User: How can a small protein grip a site where greasy rings lie among charged side chains and exposed backbone? The target is an NTP transferase domain-containing protein from Bacillota, and the design is a 75-residue minibinder.

Target: MTRLILLAAGASRRFGEQKLLASFEGKPLWRYAFEAAAQAAVPVTVVTCRGLLEGEGAAFSFQTVLVPEGQGMGASVAAGAGSALPGENLCFFVCDQPHLPGWGLRKFIQEFEASGRPLGRACAAGRYGSPTIFSAAFRAALMAFKGEEGGRSLFAGREGETWCQEVPSLWLRDYDVPW

Starting binder: QRRKHFLLTRKEAEELIEYAKRNGFTDEEIAQARALLEARFAANPVSDDIASISREELDAFYDLVDKHLEEQARQ

Backbone model:
């Protein structure tokens, strides 16, 4: 059983605007990730801040957790991990990868659960990206994250314990990459 | 003003096809999926190896994969 945690509290800006609110193909960028998460068939938590996306998860039946603006990725990961029930695996997904489809996210989670491995991540063409996924045993470690610490710090030295799903490299392309 | 299309490389298109193959698409399904993606390289080339594509056009391919995965789940 897995909980999906959408990381939507970043302060990243593009052209003076909040990146997640920018239009991509006629929709706000954040909505691609929310629609994908809704199709993943797992419980979803959105980690965001006041005045950004705090009300948007209600239409998708997501749980919302608020963090103070500017606290960094570690605070968002920790808050998201704190929302998980005992025994839930924790899958983290960023909201600036608009090309990853909901069935792809669902398949990623299902294949991790079948792998028996305690850690998982998406990879393409020799690089790693989001989503990432951790067995329930990592909840306490994830809740201790601070500053700009992201989930990738837990993969160091655990290559033999990590399942890597090869995905199309398009899925790892974020909005910041020039097109 | 107008929504921006994004760029798709041939390598990325082949990776999408390879994902479908790994998930048990038949030869006919692969041919259909490939035709959808190749049509963009013919219609809106940016270079020999890069096409301009909209999210709606990518979703046509995604819908084929989603349908196939739903069929597998029922079996």
């Amino acid at each position: 059983m897995t909980r999906l945690i959408l990381l939507a509290a970043g302060a990243s800006r593009r052209f003076g605007e909040q990146k997640l609110l920018a239009s991509f193909e006629g929709k706000p960028l954040w909505r691609y990730a929310f629609e994908a998460a809704a199709q993943a068939a797992v419980p979803v938590t959105v980690v965001t801040c006041r005045g950004l996306l705090e009300g948007e998860g209600a239409a998708f039946s997501f749980q919302t957790v608020l963090v103070p603006e500017g606290q960094g990725m570690g605070a968002s990961v920790a808050a998201g991990a704190g929302s998980a029930l005992p025994g839930e695996n924790l899958c983290f997904f960023v909201c600036d990868q608009p090309h990853l489809p909901g069935w792809g996210l669902r398949k990623f989670i299902q294949e991790f659960e079948a792998s028996g491995r305690p850690l998982g991540r998406a990879c393409a063409a020799g690089r790693y990206g989001s989503p990432t996924i951790f067995s329930a045993a990592f909840r306490a470690a994830l809740m201790a994250f601070k500053g700009e610490e992201g989930g990738r710090s837990l993969f160091a030295g655990r290559e033999g314990e990590t399942w890597c799903q090869e995905v199309p490299s398009l899925w790892l392309r974020d909005y910041d990459v020039p097109w | 003003q107008r929504r921006k299309h994004f760029l798709l490389t041939r390598k990325e298109a082949e990776e999408l096809i390879e994902y479908a193959k790994r998930n048990g698409f038949t030869d006919e399904e692969i041919a259909q999926a490939r035709a959808l993606l190749e049509a963009r390289f013919a219609a809106n080339p940016v270079s020999d190896d890069i096409a301009s594509i909209s999210r709606e056009e990518l979703d046509a391919f995604y819908d084929l994969v989603d349908k196939h995965l739903e069929e597998q789940a029922r079996q």

Model: It has to cover nonpolar surface while offering partners to the polar groups it shields from water. Every structure and effect on binding here is computed by a model, not measured. Each round changes the best binder so far, called the reference, beginning with your starting design.

User: What happens with K to E at position 4, F to W at 6, Y to E at 62 and D to E at 66?

Model: A large predicted loss, with no reliable binding arrangement. In the reference, binder F6 rests against target F24 and H99, while binder Y62 lies against target P101 and W103 and hydrogen-bonds to H99, W103 and W171. Putting charge there is plausibly costly, though no change is isolated.

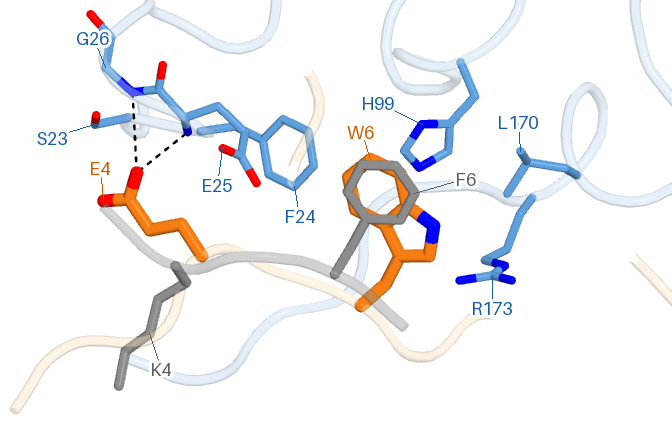
F to W at position 6 and K to E at 4, old side chains gray and new orange, with target F24, E25 and H99 in blue. Throughout, dashed lines are the polar contacts of just the one model drawn; only those that persist from model to model count as bonds in the text.

User: And L to P at position 7, R to M at 55, V to A at 65 and D to E at 66?

Model: This round is predicted to be neutral, so the reference stays. Binder M55 still touches target E25 and Y32 but lacks the hydrogen bonds R55 makes. Binder E66 gains a salt bridge to target R106, perhaps compensating.

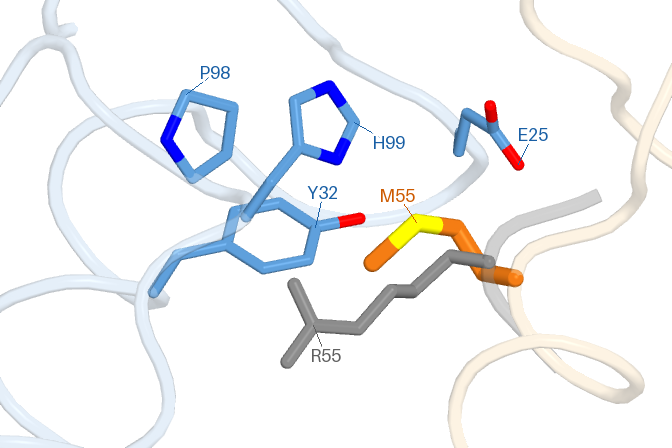
R to M at position 55, with target E25, Y32 and P98.

User: What about E to W at position 12, E to A at 15, R to M at 55 and L to A at 69?

Model: This is expected to be a much weaker binder, and its placement is uncertain. The changes remove binder E12's salt bridge to target R173 and binder E15's hydrogen bonds to target S169, but their individual costs cannot be separated.

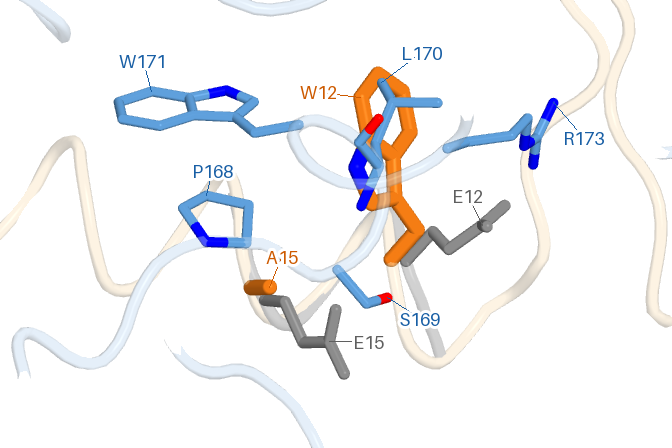
E to W at position 12 and E to A at 15, overlaid on the reference pose, with target S169 and R173.

User: L to Y at position 8, with E to I at 12?

Model: The pair is predicted to diminish binding sharply. Binder Y8 finds no lasting partner, and I12 touches target L170 instead of pairing with R173. That suggests nonpolar contact is a poor substitute for the salt bridge, although the tyrosine may contribute.

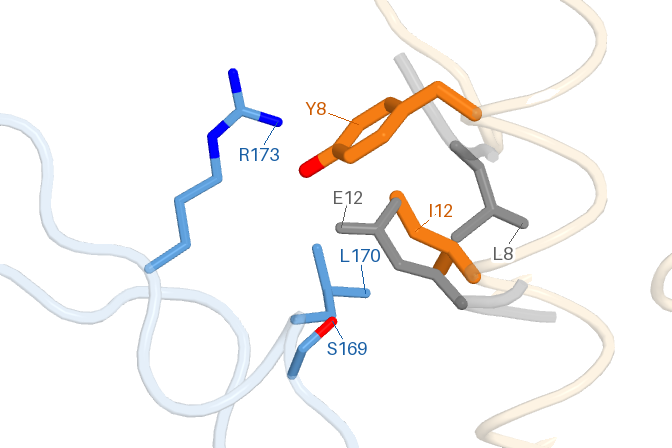
E to I at position 12 and L to Y at 8, with target L170 and R173.

User: How do N to W at position 23 and Y to F at 62 fare?

Model: They are predicted to be strongly deleterious. Binder F62 keeps the ring contacts but, lacking a hydroxyl, loses hydrogen bonds to target W171 and the H99 backbone. Binder W23 trades a hydrogen bond to target K107 for contact with K107 and E111. Either exchange could leave polar groups unsatisfied.

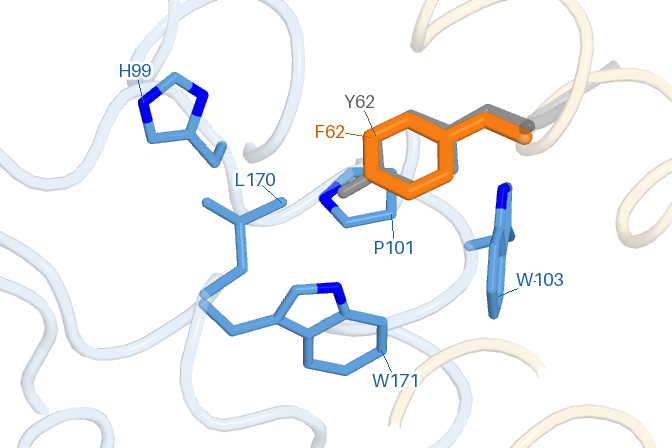
Y to F at position 62, with target H99, W103 and W171.

User: Take R to H at position 3, E to A at 12, R to M at 22 and L to R at 69.

Model: The predicted loss is large. The binder docks differently, with A12 against target V67 and P68. The other three changed residues give up their contacts with target E25, E166 and W103.

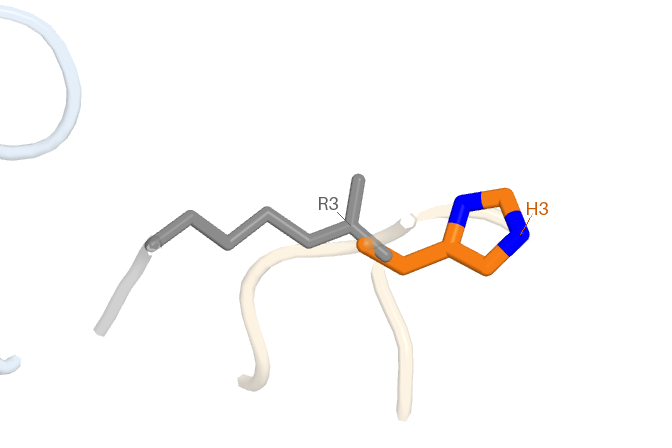
R to H at position 3, with the old binder overlaid on the new pose.

User: What of Y to A at position 62 and L to N at 69?

Model: A far weaker binder is expected, with no dependable pose. Both original side chains lie against target W103, so shrinking one and making the other polar probably uncovers that ring.

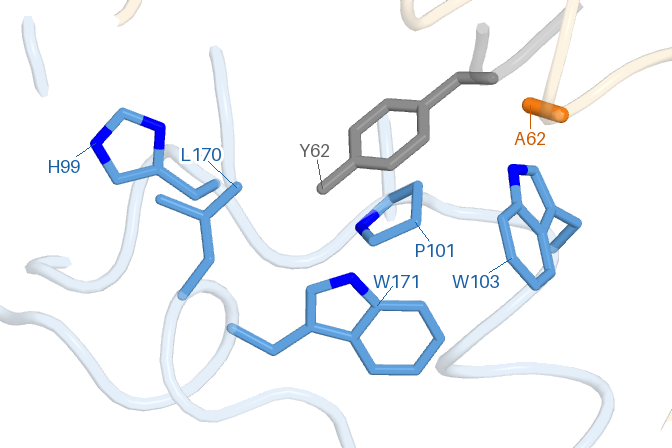
Y to A at position 62, with target P101, W103 and W171.

User: And R to K at position 2, D to E at 48, I to V at 50 and R to M at 55?

Model: A predicted gain, and all four changes enter the reference. Of these, only binder M55 steadily touches the target, adding F24 to E25 and Y32 while losing a hydrogen bond to the P98 backbone. Flexible, nonpolar methionine may suit this aromatic patch, but it also appears in neutral and losing combinations, so the credit is uncertain.

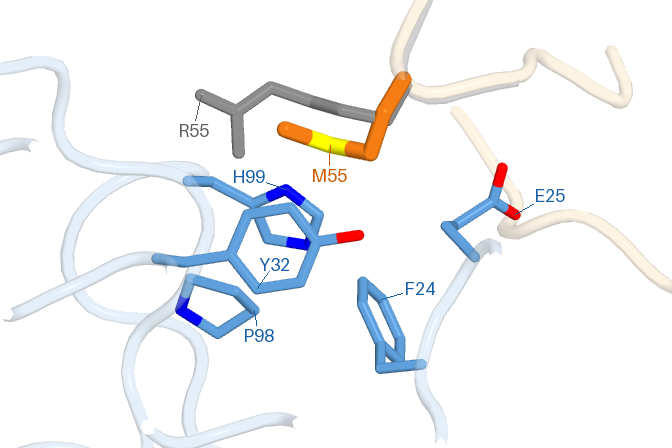
R to M at position 55, with target F24, E25 and Y32.

User: What follows from R to K at position 3, K to D at 4, E to A at 15 and D to A at 66?

Model: Predicted binding is about the same, and the reference stands. Binder A15 and A66 still touch target P168 and W103, respectively. The hydrogen bonds to target S169 and salt bridge to R106 vanish, suggesting they are dispensable here.

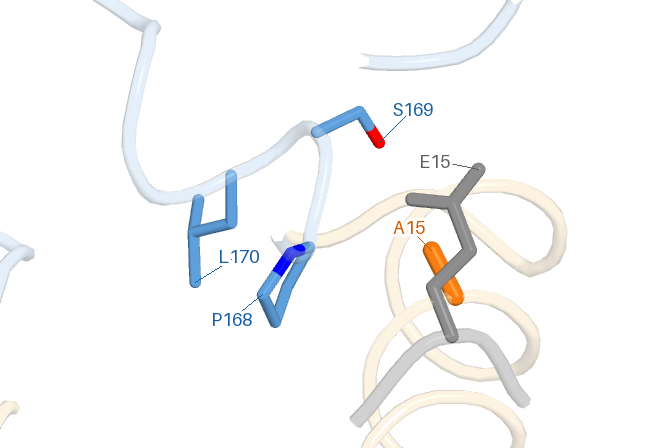
E to A at position 15, with target P168 and S169.

User: E to W at position 15, with S to E at 54?

Model: These are predicted to be highly deleterious, leaving no trustworthy pose. Tryptophan may crowd target P168 and S169, where alanine fits, or binder E54 may repel nearby target E25.

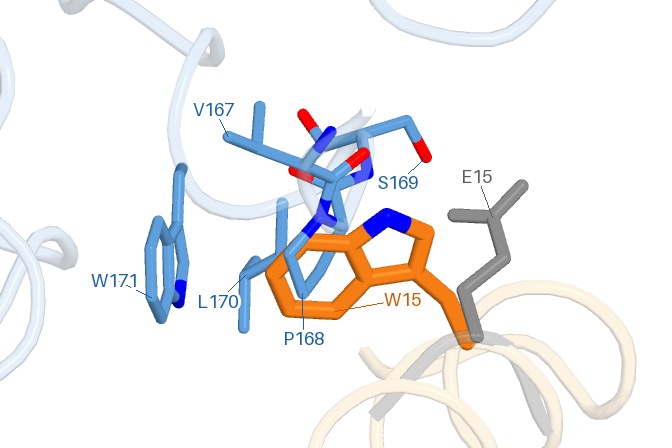
E to W at position 15, overlaid on the reference pose, with target P168 and S169.

User: How about E to D at position 12 and L to A at 16?

Model: This round brings a large predicted loss. Binder D12 keeps the salt bridge to target R173, but binder A16 scarcely reaches target P168. Lost nonpolar contact is a likely cause, though the shorter acid may also matter.

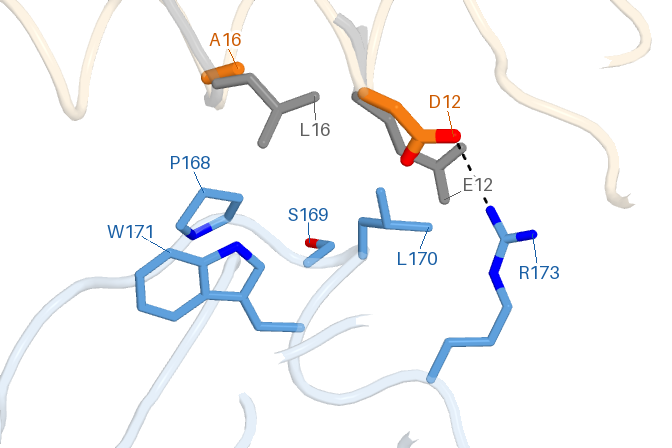
E to D at position 12 and L to A at 16, with target P168 and R173.

User: Consider K to E at position 4, F to M at 6, E to T at 15 and Y to L at 19.

Model: They are predicted to diminish binding greatly, and no convincing complex emerges. Two binder rings disappear: F6, and Y19, which sits against target W103, P168 and W171. The replacements may cover these surfaces less well.

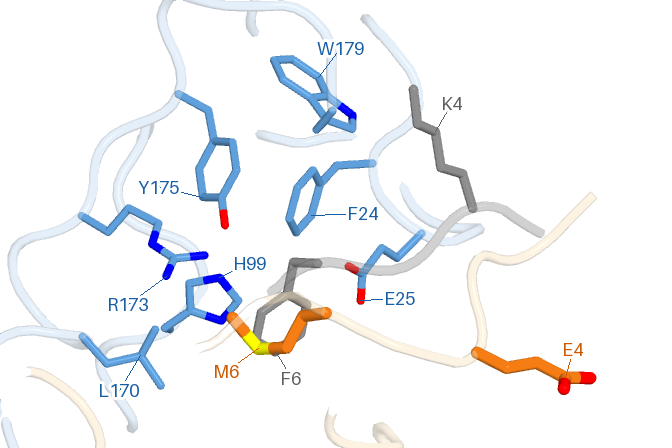
F to M at position 6 and K to E at 4, with target F24, E25 and H99.

User: And L to A at position 58 with L to F at 69?

Model: The result is expected to be a much weaker binder. Binder F69 still meets target W103, whereas binder A58 no longer reaches target L170. That points toward the missing leucine at 58, without clearing phenylalanine.

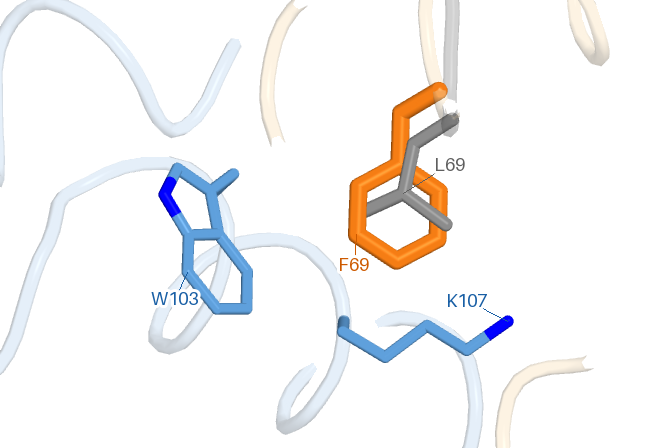
L to F at position 69, with target W103 and K107.

User: What about K to P at position 4, L to K at 7, L to R at 16 and V to A at 65?

Model: A steep predicted loss, without a credible placement. Arginine brings charge and length where binder L16 meets target P168, a plausible mismatch, though the other changes could share the blame.

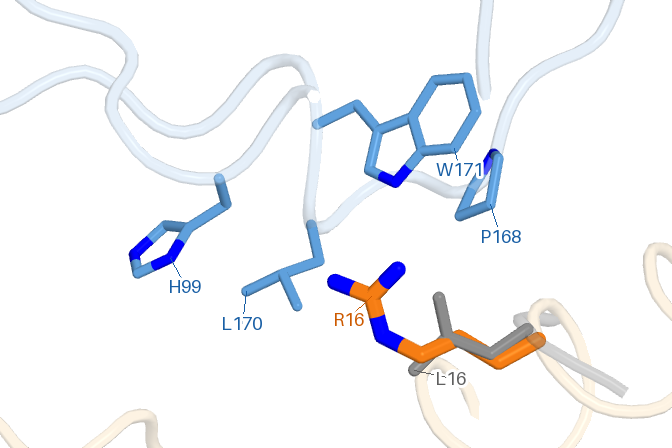
L to R at position 16, overlaid on the reference pose, with target P168, L170 and W171.

User: K to F at position 11, E to D at 12, L to V at 16 and Y to K at 19?

Model: This is expected to be a weaker binder. Its first helix relocates: binder D12 pairs with target R106, binder V16 meets target W103, and binder K19 pairs with target E25. New salt bridges apparently do not make up for the original fit.

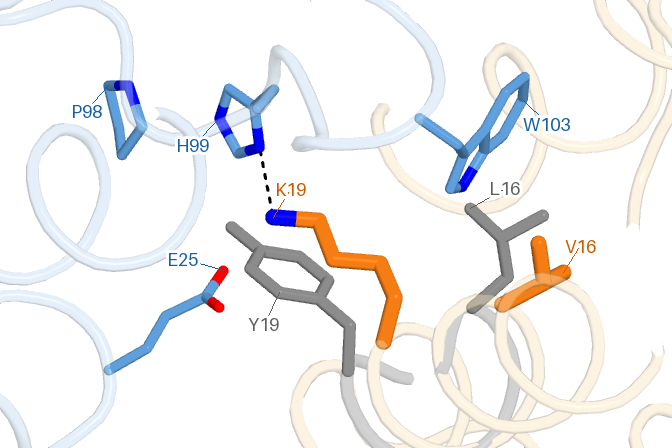
Y to K at position 19 and L to V at 16, old binder overlaid on the new pose, with target E25, H99 and W103.

User: What do A to L at position 33 and R to P at 40 do?

Model: They are predicted to boost binding, and both join the reference. These positions in the binder's second helix make no persistent target contact before or after. Binder F6 gains contact with target E25, but the contacts do not really explain the result.

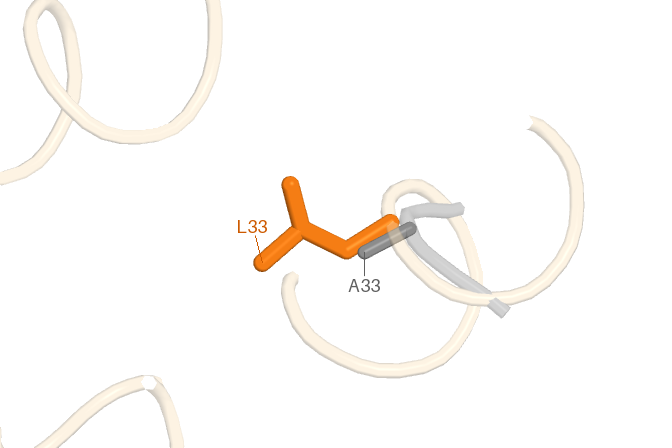
A to L at position 33, with no target residue near enough to show.

User: Take F to G at position 6, R to A at 22, M to F at 55 and L to A at 69.

Model: The set is predicted to be severely deleterious, and the pose is unresolved. Glycine removes the ring beside target F24 and H99 and may loosen the binder's strand, while rigid phenylalanine might fit poorly by target Y32.

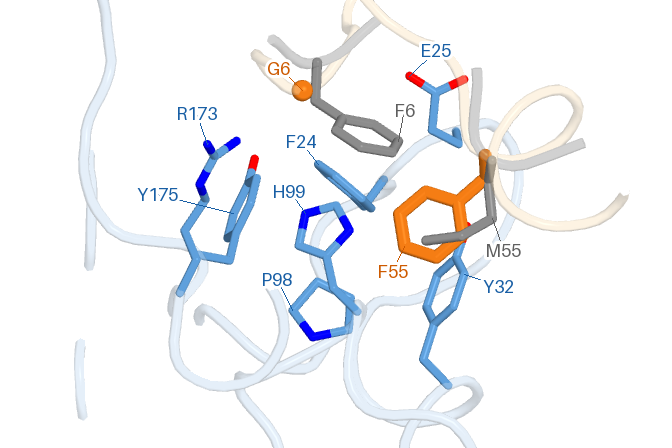
M to F at position 55 and F to G at 6, with target F24, Y32 and H99.

User: And E to D at position 12, M to A at 55, L to I at 58 and L to K at 69?

Model: A large loss is predicted. The binder sits differently, its D12 pairing with target R106 and K107 and its A55 moving to target E166 and V167. Altering three nonpolar contacts on its third helix may undermine the original arrangement.

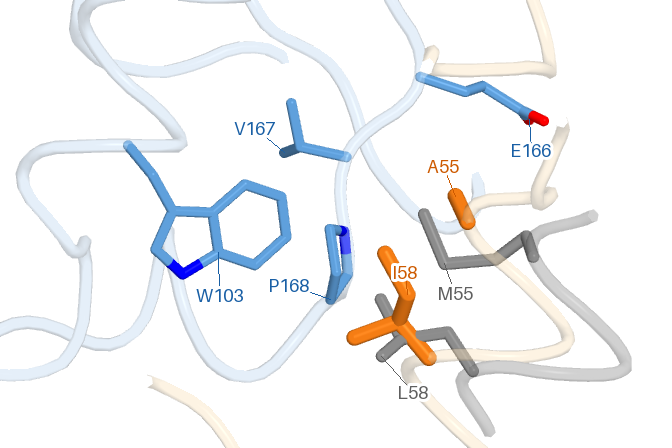
M to A at position 55 and L to I at 58, old binder overlaid on the new pose, with target E166, V167 and P168.

User: Which design is best overall, and what does this target want?

Model: The reference carrying K2, L33, P40, E48, V50 and M55 is best, and is expected to be a stronger binder than the start: QKRKHFLLTRKEAEELIEYAKRNGFTDEEIAQLRALLEAPFAANPVSEDVASISMEELDAFYDLVDKHLEEQARQ

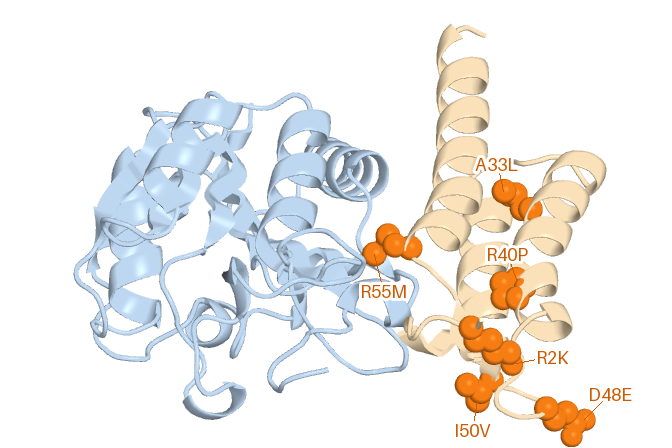
The final complex, target pale blue and binder pale orange, with side chains that differ from the start as orange spheres.

The predictions favor broad nonpolar coverage with a few polar anchors, though grouped changes make each position's role an inference. On the binder, that means aromatic F6 against target F24 and H99, aromatic Y19 among target W103, P168 and W171, and Y62 offering both a ring and a hydroxyl near target W171. They favor leucines at 16, 58 and 69 for target P168, L170 and W103, flexible methionine at 55 by target Y32, and glutamate at 12 for target R173.

Binder positions 15, 65 and 66 accept alanine in neutral combinations. The predictions disfavor combinations that shrink or charge the main nonpolar contacts, strip the hydroxyl at 62, or remove the acid at 12.